# Reading a minibinder interface on an Apea-like HEPN domain protein

Target, an Apea-like HEPN domain-containing protein from Actinoplanes italicus: MPQSSFDKLRRAIREQMVPPEHQEWFTNVMAHANDFDLDRRLNDLVAELGSLASFLVGGDTAMWVKAVKKARNNLTHLDDNRQSFDGSDLYWLADSLFQVTRLCLLMRTGLAADRLPKIVKHIYGWSDIGKLERAVERIAGQPI

Starting binder, 88 residues: QDFGFDARAYPANGKESFIPLILALLDLLDVLIETVDPDDTEASYNAMMAKIDELIDKFRANGGSEAAINLLEALKENLKEFYDEYKR

The two are predicted to dock like this:
Amino acid sequence: MPQSSFDKLRRAIREQMVPPEHQEWFTNVMAHANDFDLDRRLNDLVAELGSLASFLVGGDTAMWVKAVKKARNNLTHLDDNRQSFDGSDLYWLADSLFQVTRLCLLMRTGLAADRLPKIVKHIYGWSDIGKLERAVERIAGQPI
Amino acid sequence: QDFGFDARAYPANGKESFIPLILALLDLLDVLIETVDPDDTEASYNAMMAKIDELIDKFRANGGSEAAINLLEALKENLKEFYDEYKR
Repeated sequence: MPQSSFDKLRRAIREQMVPPEHQEWFTNVMAHANDFDLDRRLNDLVAELGSLASFLVGGDTAMWVKAVKKARNNLTHLDDNRQSFDGSDLYWLADSLFQVTRLCLLMRTGLAADRLPKIVKHIYGWSDIGKLERAVERIAGQPI
Repeated sequence: QDFGFDARAYPANGKESFIPLILALLDLLDVLIETVDPDDTEASYNAMMAKIDELIDKFRANGGSEAAINLLEALKENLKEFYDEYKR
């Protein structure tokens, strides 16, 4: 389920169906209930790029997916781990996520797959895959 | 075409400066998954453009980063450029 739809549903259930004395409990229990769907969505997105994906997400797709999930979960204010994620690490992760998303959007709007290598080469030339891979390791490798 | 983030336009005065953009990108991901007809390029284009407009409106309403808004607007222009080329 899309996270915005999940959040709307979660709030509606809480407000209309969860007794006031249990609302904090419900919020805490449901905070991460949509995580399996995000994992699947991110893997599907990377899979659309095929062998070119590693130029954008690094050599370990699973660790990149884990880093994105941890960054998203840190944004829910459930854990005080903002000090574990450096701003430059989040920059490289956000840039990588942006480029992957943009290329998938372009393919859905008519970009031929045989044009992808040239576009990915251009992005790779402006990026720093080593900094991305270290950022991914730091974010995904932290206990949380 | 350089769509990378500009550090001057998205200052890292705290790790939270990229948080709203990551959330916006994850919301945009939902459109990619929820596209009903992957063979209808025009419907896909319109859905993506509408979602990006929604995200821009959310950033403006909540006092979001001007850099994030500019990046999303540049994304719209990039999508339009390729879609116009596709249409011929």

The site is largely helical and hydrophobic. The binder's first helix lies along target L45, L75, L97 and F98, its second meets T109, and its third covers L105 and L106. Target R41, R102 and R115 supply polar partners. All structures and changes in binding are computed, not measured.

## 1. D6->N, A9->K, L29->V

Relative to the starting design, these substitutions seem to favor complex formation, by prediction. Binder loop positions 6 and 9 have no stable target contact before or after. In helix 1, the shorter valine keeps target L45 but loses L42. The contacts do not explain the gain, and all three substitutions carry forward.

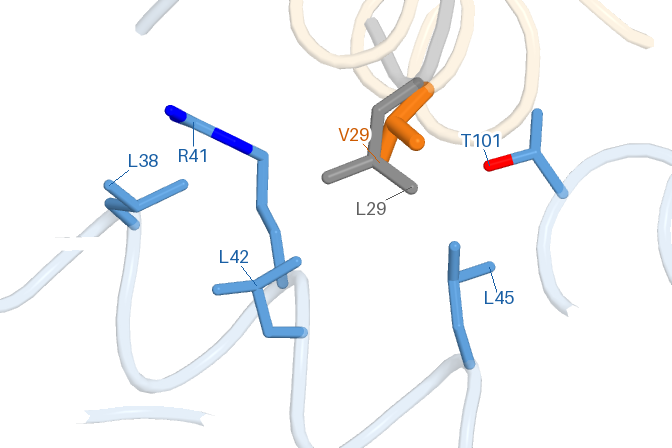
L29->V near target L42 and L45, with the old side chain gray, the new one orange and target residues blue. Here and below, any dashes link polar atoms that lie close in one sampled model; the discussion ignores those that don't recur across predictions.

## 2. P20->A, N78->S, F82->L

With these introduced, predicted affinity falls sharply. The binder shifts, and A20 only grazes target L75, where proline rested. S78 preserves the hydrogen bond to target R102. In helix 3, L82 keeps target L106 and I119 and gains R102, but loses L111 and R115. Leucine may be too small here, though it is not tested alone.

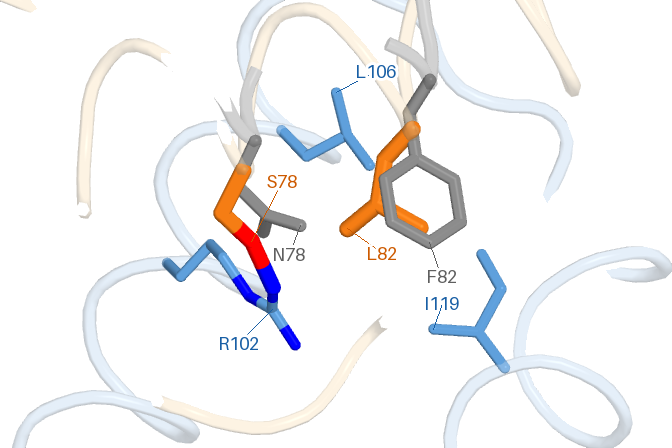
F82->L and N78->S near target R102, L106 and I119, with the old binder overlaid on the new pose.

## 3. I22->V, L26->R, L75->H

This variant is predicted to bind far worse, and no reliable complex emerges. Previously, binder I22 met target A94 and L97, binder L26 met V68, R72 and L97, and binder L75 met F98, R102 and L105. Shrinking one hydrophobic side chain and putting charged or polar groups beside target arginines could all contribute.

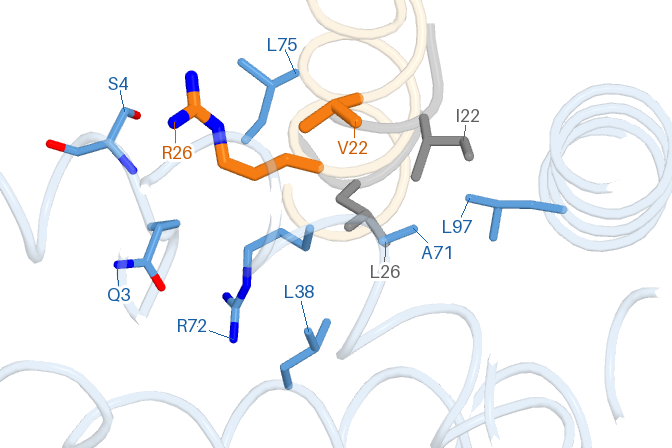
I22->V and L26->R overlaid on the earlier pose, near target A71, R72 and L97.

## 4. Y10->M

Y10->M is predicted to make the binder hold the target more loosely. The loop tyrosine only brushes target Y91, and methionine finds no lasting partner. Far away, binder F82 loses target I119. The effect may be indirect, since so faint a local contact explains little.

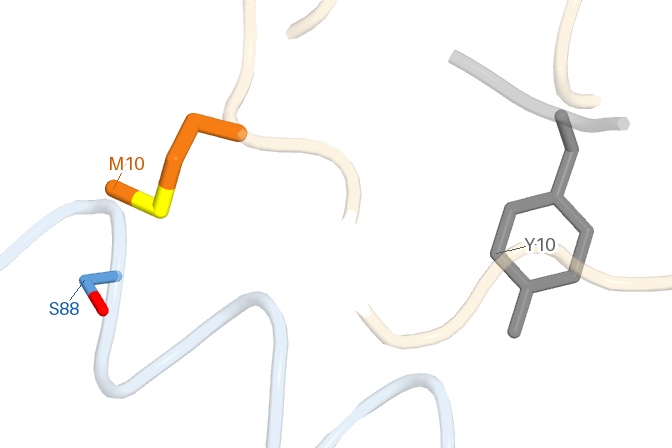
Y10->M near target S88, with the old binder overlaid on the new pose.

## 5. L32->M

The L32->M variant's predicted binding is stronger than that of the running best. In helix 1, leucine contacts target C104, L105 and R108. Methionine keeps these neighbors and adds L45, although the backbone hydrogen bond to R108 is absent in this model. Its longer, flexible side chain probably fills the space better. M32 carries forward.

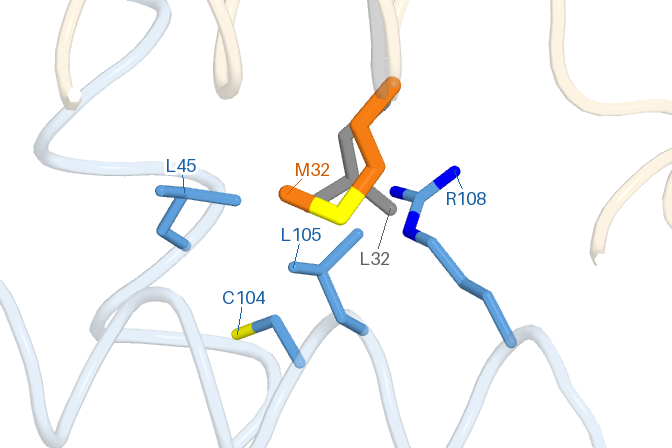
L32->M among target L45, C104, L105 and R108.

## 6. R8->W, F18->L, E34->I

Relative to the running best, this trio seems to strongly disfavor complex formation in the model. Where R8 skimmed target Y91, tryptophan rests against it and hydrogen-bonds to D95. However, L18 loses phenylalanine's reach to target A94, and I34 gives up both target P2 and a salt bridge to target R41. These helix 1 losses may outweigh the loop's gains.

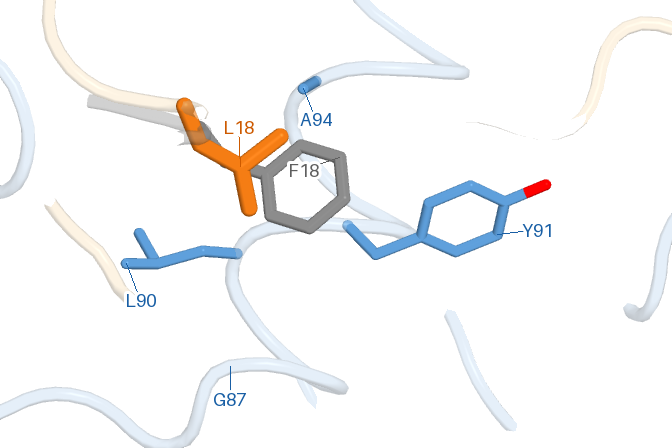
F18->L beside target L90, Y91 and A94.

## 7. N6->M, D27->M, F82->L

With these introduced, computed affinity drops steeply. The pose moves, and M6 gains target F98, while M27 loses aspartate's faint touch on target S4. L82 retains only target L106, and binder E85 loses its salt bridge to R115. F82->L again accompanies a large loss, which casts suspicion on it without isolating it.

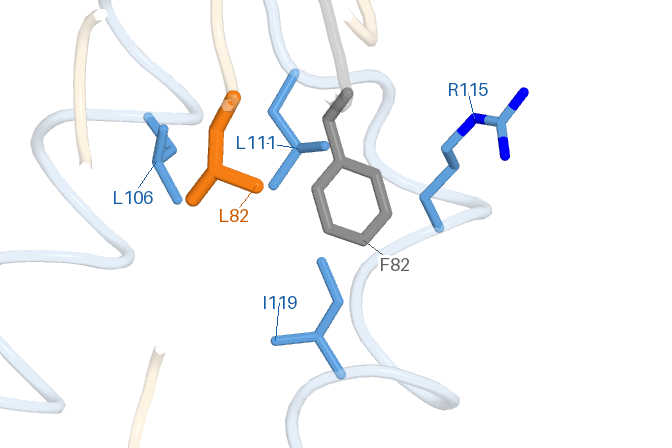
F82->L near target L106, L111, R115 and I119.

## 8. F3->K, F5->M, Y86->F

This variant is predicted to bind about equally well, so the running best stays. K3 loses target I119. M5 keeps target F98 but loses R102 and a backbone hydrogen bond to Q99. F86 meets target G110 as tyrosine did. The binder's N-terminal loop appears not to depend on these rings.

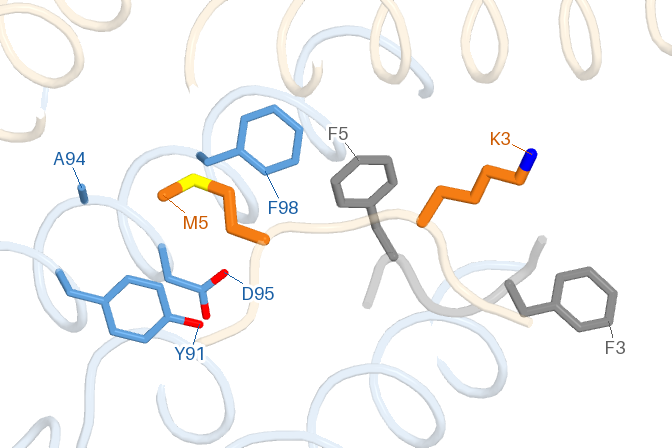
F5->M and F3->K near target Y91, D95 and F98, with the old binder overlaid on the new pose.

## 9. I19->L, L26->N, D30->S

These substitutions are predicted to loosen binding greatly. L19 keeps isoleucine's partners, target A71, L75 and L90. Polar N26 retains target L38 but loses V68, R72 and L97. Neutral S30 replaces the salt bridge to target R41 with a hydrogen bond. Lost hydrophobic burial and lost charge pairing are both plausible causes.

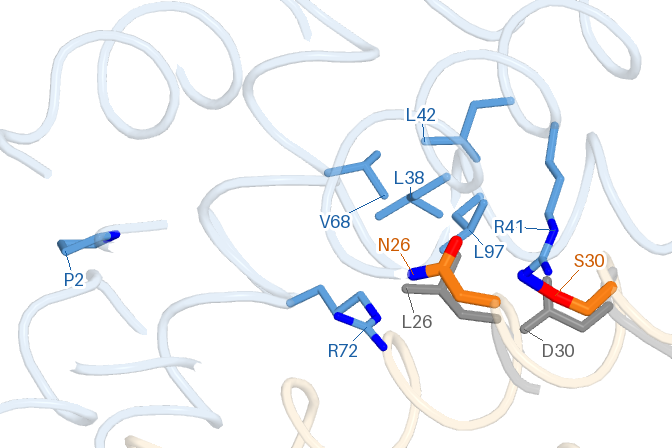
L26->N and D30->S near target L38, R41, V68, R72 and L97.

## 10. I19->L, T41->R, S44->F

Binding of this variant is computed to be stronger than that of the running best. L19 again preserves its contacts. In helix 2, binder R41 adds target G110 to T109. Where serine hardly reached target R108 and T109, F44 lies against both and L105. Broader coverage by helix 2 may explain the gain, but no substitution is isolated. All three carry forward.

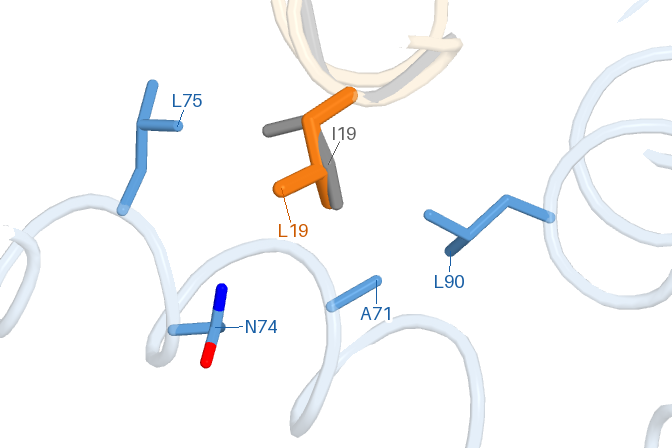
I19->L beside target A71, L75 and L90.

## 11. L23->N

Relative to the running best, L23->N seems to leave predicted complex formation unaffected and is not adopted. Leucine leans on target R72 and L75. Asparagine keeps L75 and hydrogen-bonds to R72, perhaps compensating for the lost nonpolar surface.

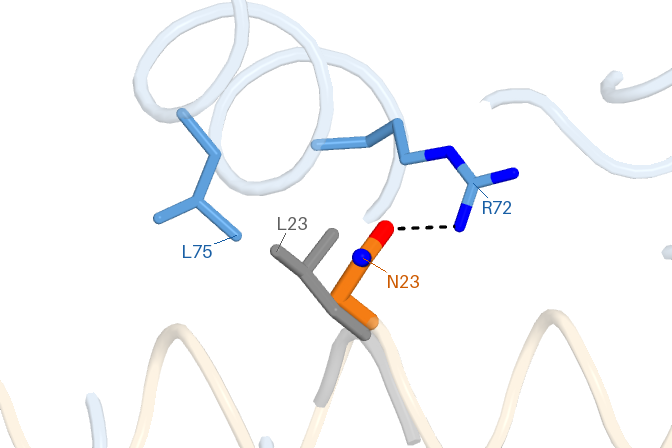
L23->N beside target R72 and L75.

## 12. F5->H, L71->I, L79->D

With these introduced, predicted affinity holds steady, and the running best is unchanged. H5 loses target F98 and R102, while I71 keeps F98. D79 stays against target L105 and L106 and adds a hydrogen bond to T109. That bond may offset the usual cost of placing charge beside leucines.

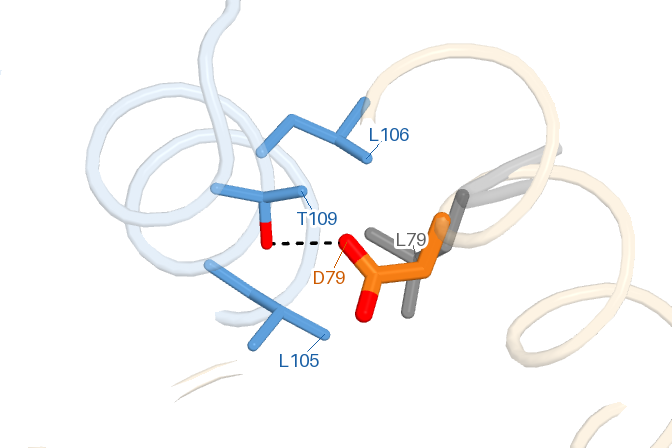
L79->D beside target L105, L106 and T109.

## 13. F18->Y

The F18->Y variant is expected to bind about equally well and is not kept. Both rings contact target L90, Y91 and A94, so the added hydroxyl appears to fit without contributing.

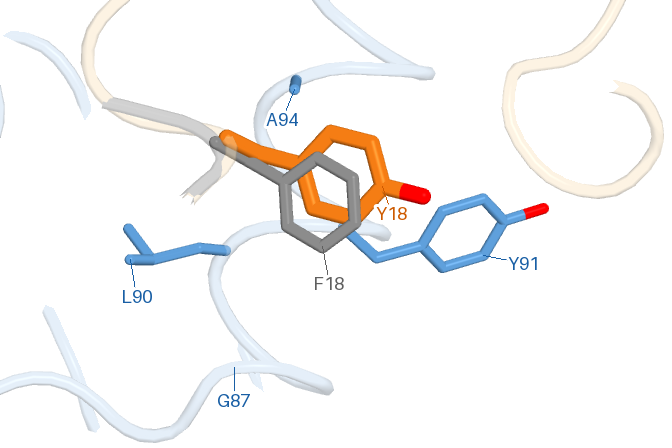
F18->Y beside target L90, Y91 and A94.

## 14. A7->K

With A7->K, the binder is predicted to hold the target much as the running best does. Alanine touches target Y91 and hydrogen-bonds to it through the backbone. Lysine loses both interactions and merely grazes target D128, suggesting that this loop contact is dispensable. A7 stays.

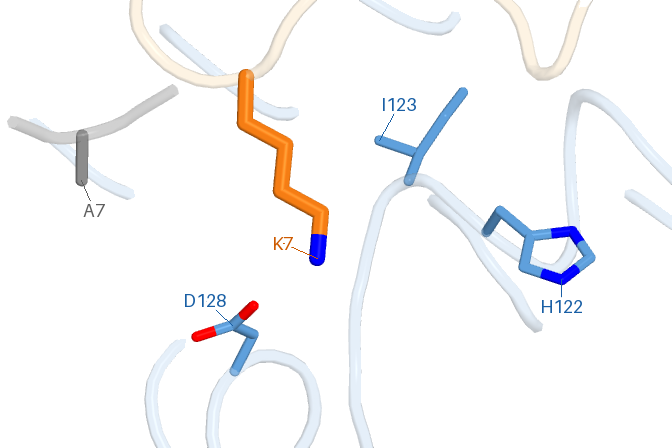
A7->K near target H122, I123 and D128, with the old binder overlaid on the new pose.

## 15. A7->F

The A7->F variant's modelled binding is on par with that of the running best. Phenylalanine loses the backbone hydrogen bond but spreads across target Y91, A94, D95 and F98. Extra contact in a possibly mobile loop need not help, and A7 stays again.

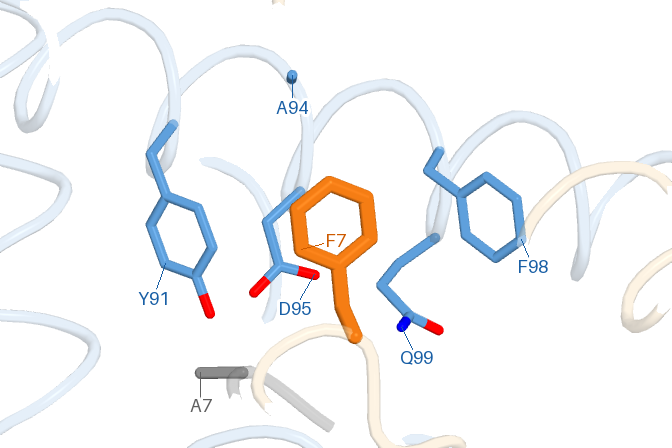
A7->F near target Y91, A94, D95 and F98, with the old binder overlaid on the new pose.

## 16. L25->Y

Relative to the running best, L25->Y is predicted to strongly disfavor complex formation. Tyrosine keeps leucine's partners, target L97 and F98, and adds A94, but binder L28 loses target T101. The bulky, polar-tipped ring probably crowds a snug hydrophobic space beside helix 1.

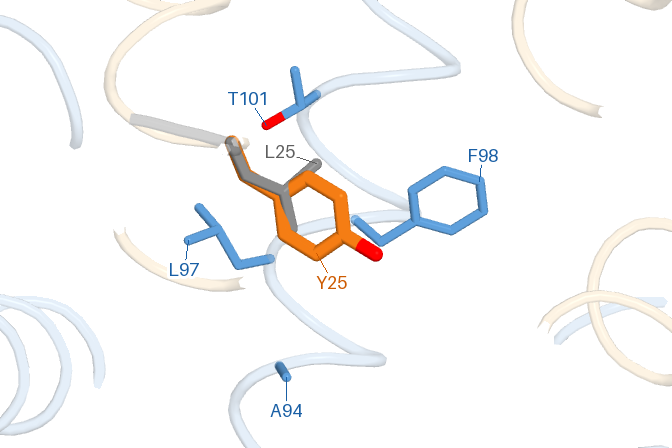
L25->Y among target A94, L97, F98 and T101.

## What the predictions favor

The overall best is variant 10, predicted to bind far better than the start. It carries D6->N, A9->K, I19->L, L29->V, L32->M, T41->R and S44->F.

Final sequence: QDFGFNARKYPANGKESFLPLILALLDLVDVMIETVDPDDREAFYNAMMAKIDELIDKFRANGGSEAAINLLEALKENLKEFYDEYKR

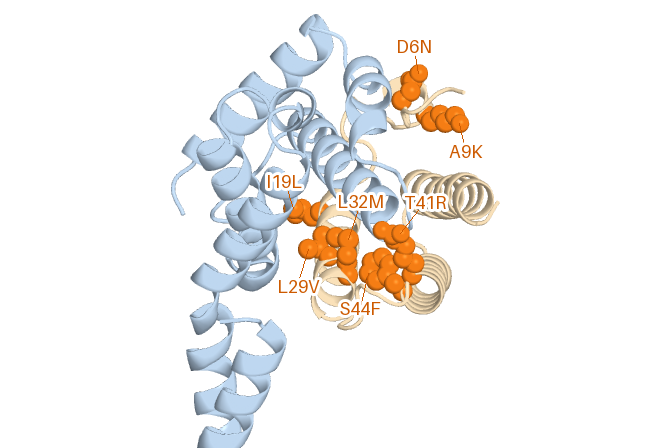
The final complex, with the target pale blue, the binder pale orange and changed side chains as orange spheres.

The predictions favor a closely fitted hydrophobic face on binder helix 1. Single substitutions give the clearest evidence: leucine over tyrosine at 25, methionine over leucine at 32, and either phenylalanine or tyrosine at 18. In the loop, tyrosine is preferred to methionine at 10.

Grouped substitutions suggest keeping binder I22, L26 and L75 hydrophobic, F82 aromatic, and D30 and E34 acidic near target R41. They also support large side chains at binder 41 and 44, around target T109. Binder positions 3, 5 and 7 are forgiving, and 23 and 79 accept polar residues that find hydrogen-bond partners.

The changes to avoid are extra bulk at binder 25 and, less certainly, polarity at 26, a smaller side chain at 82, and loss of the salt bridges to the target's arginines.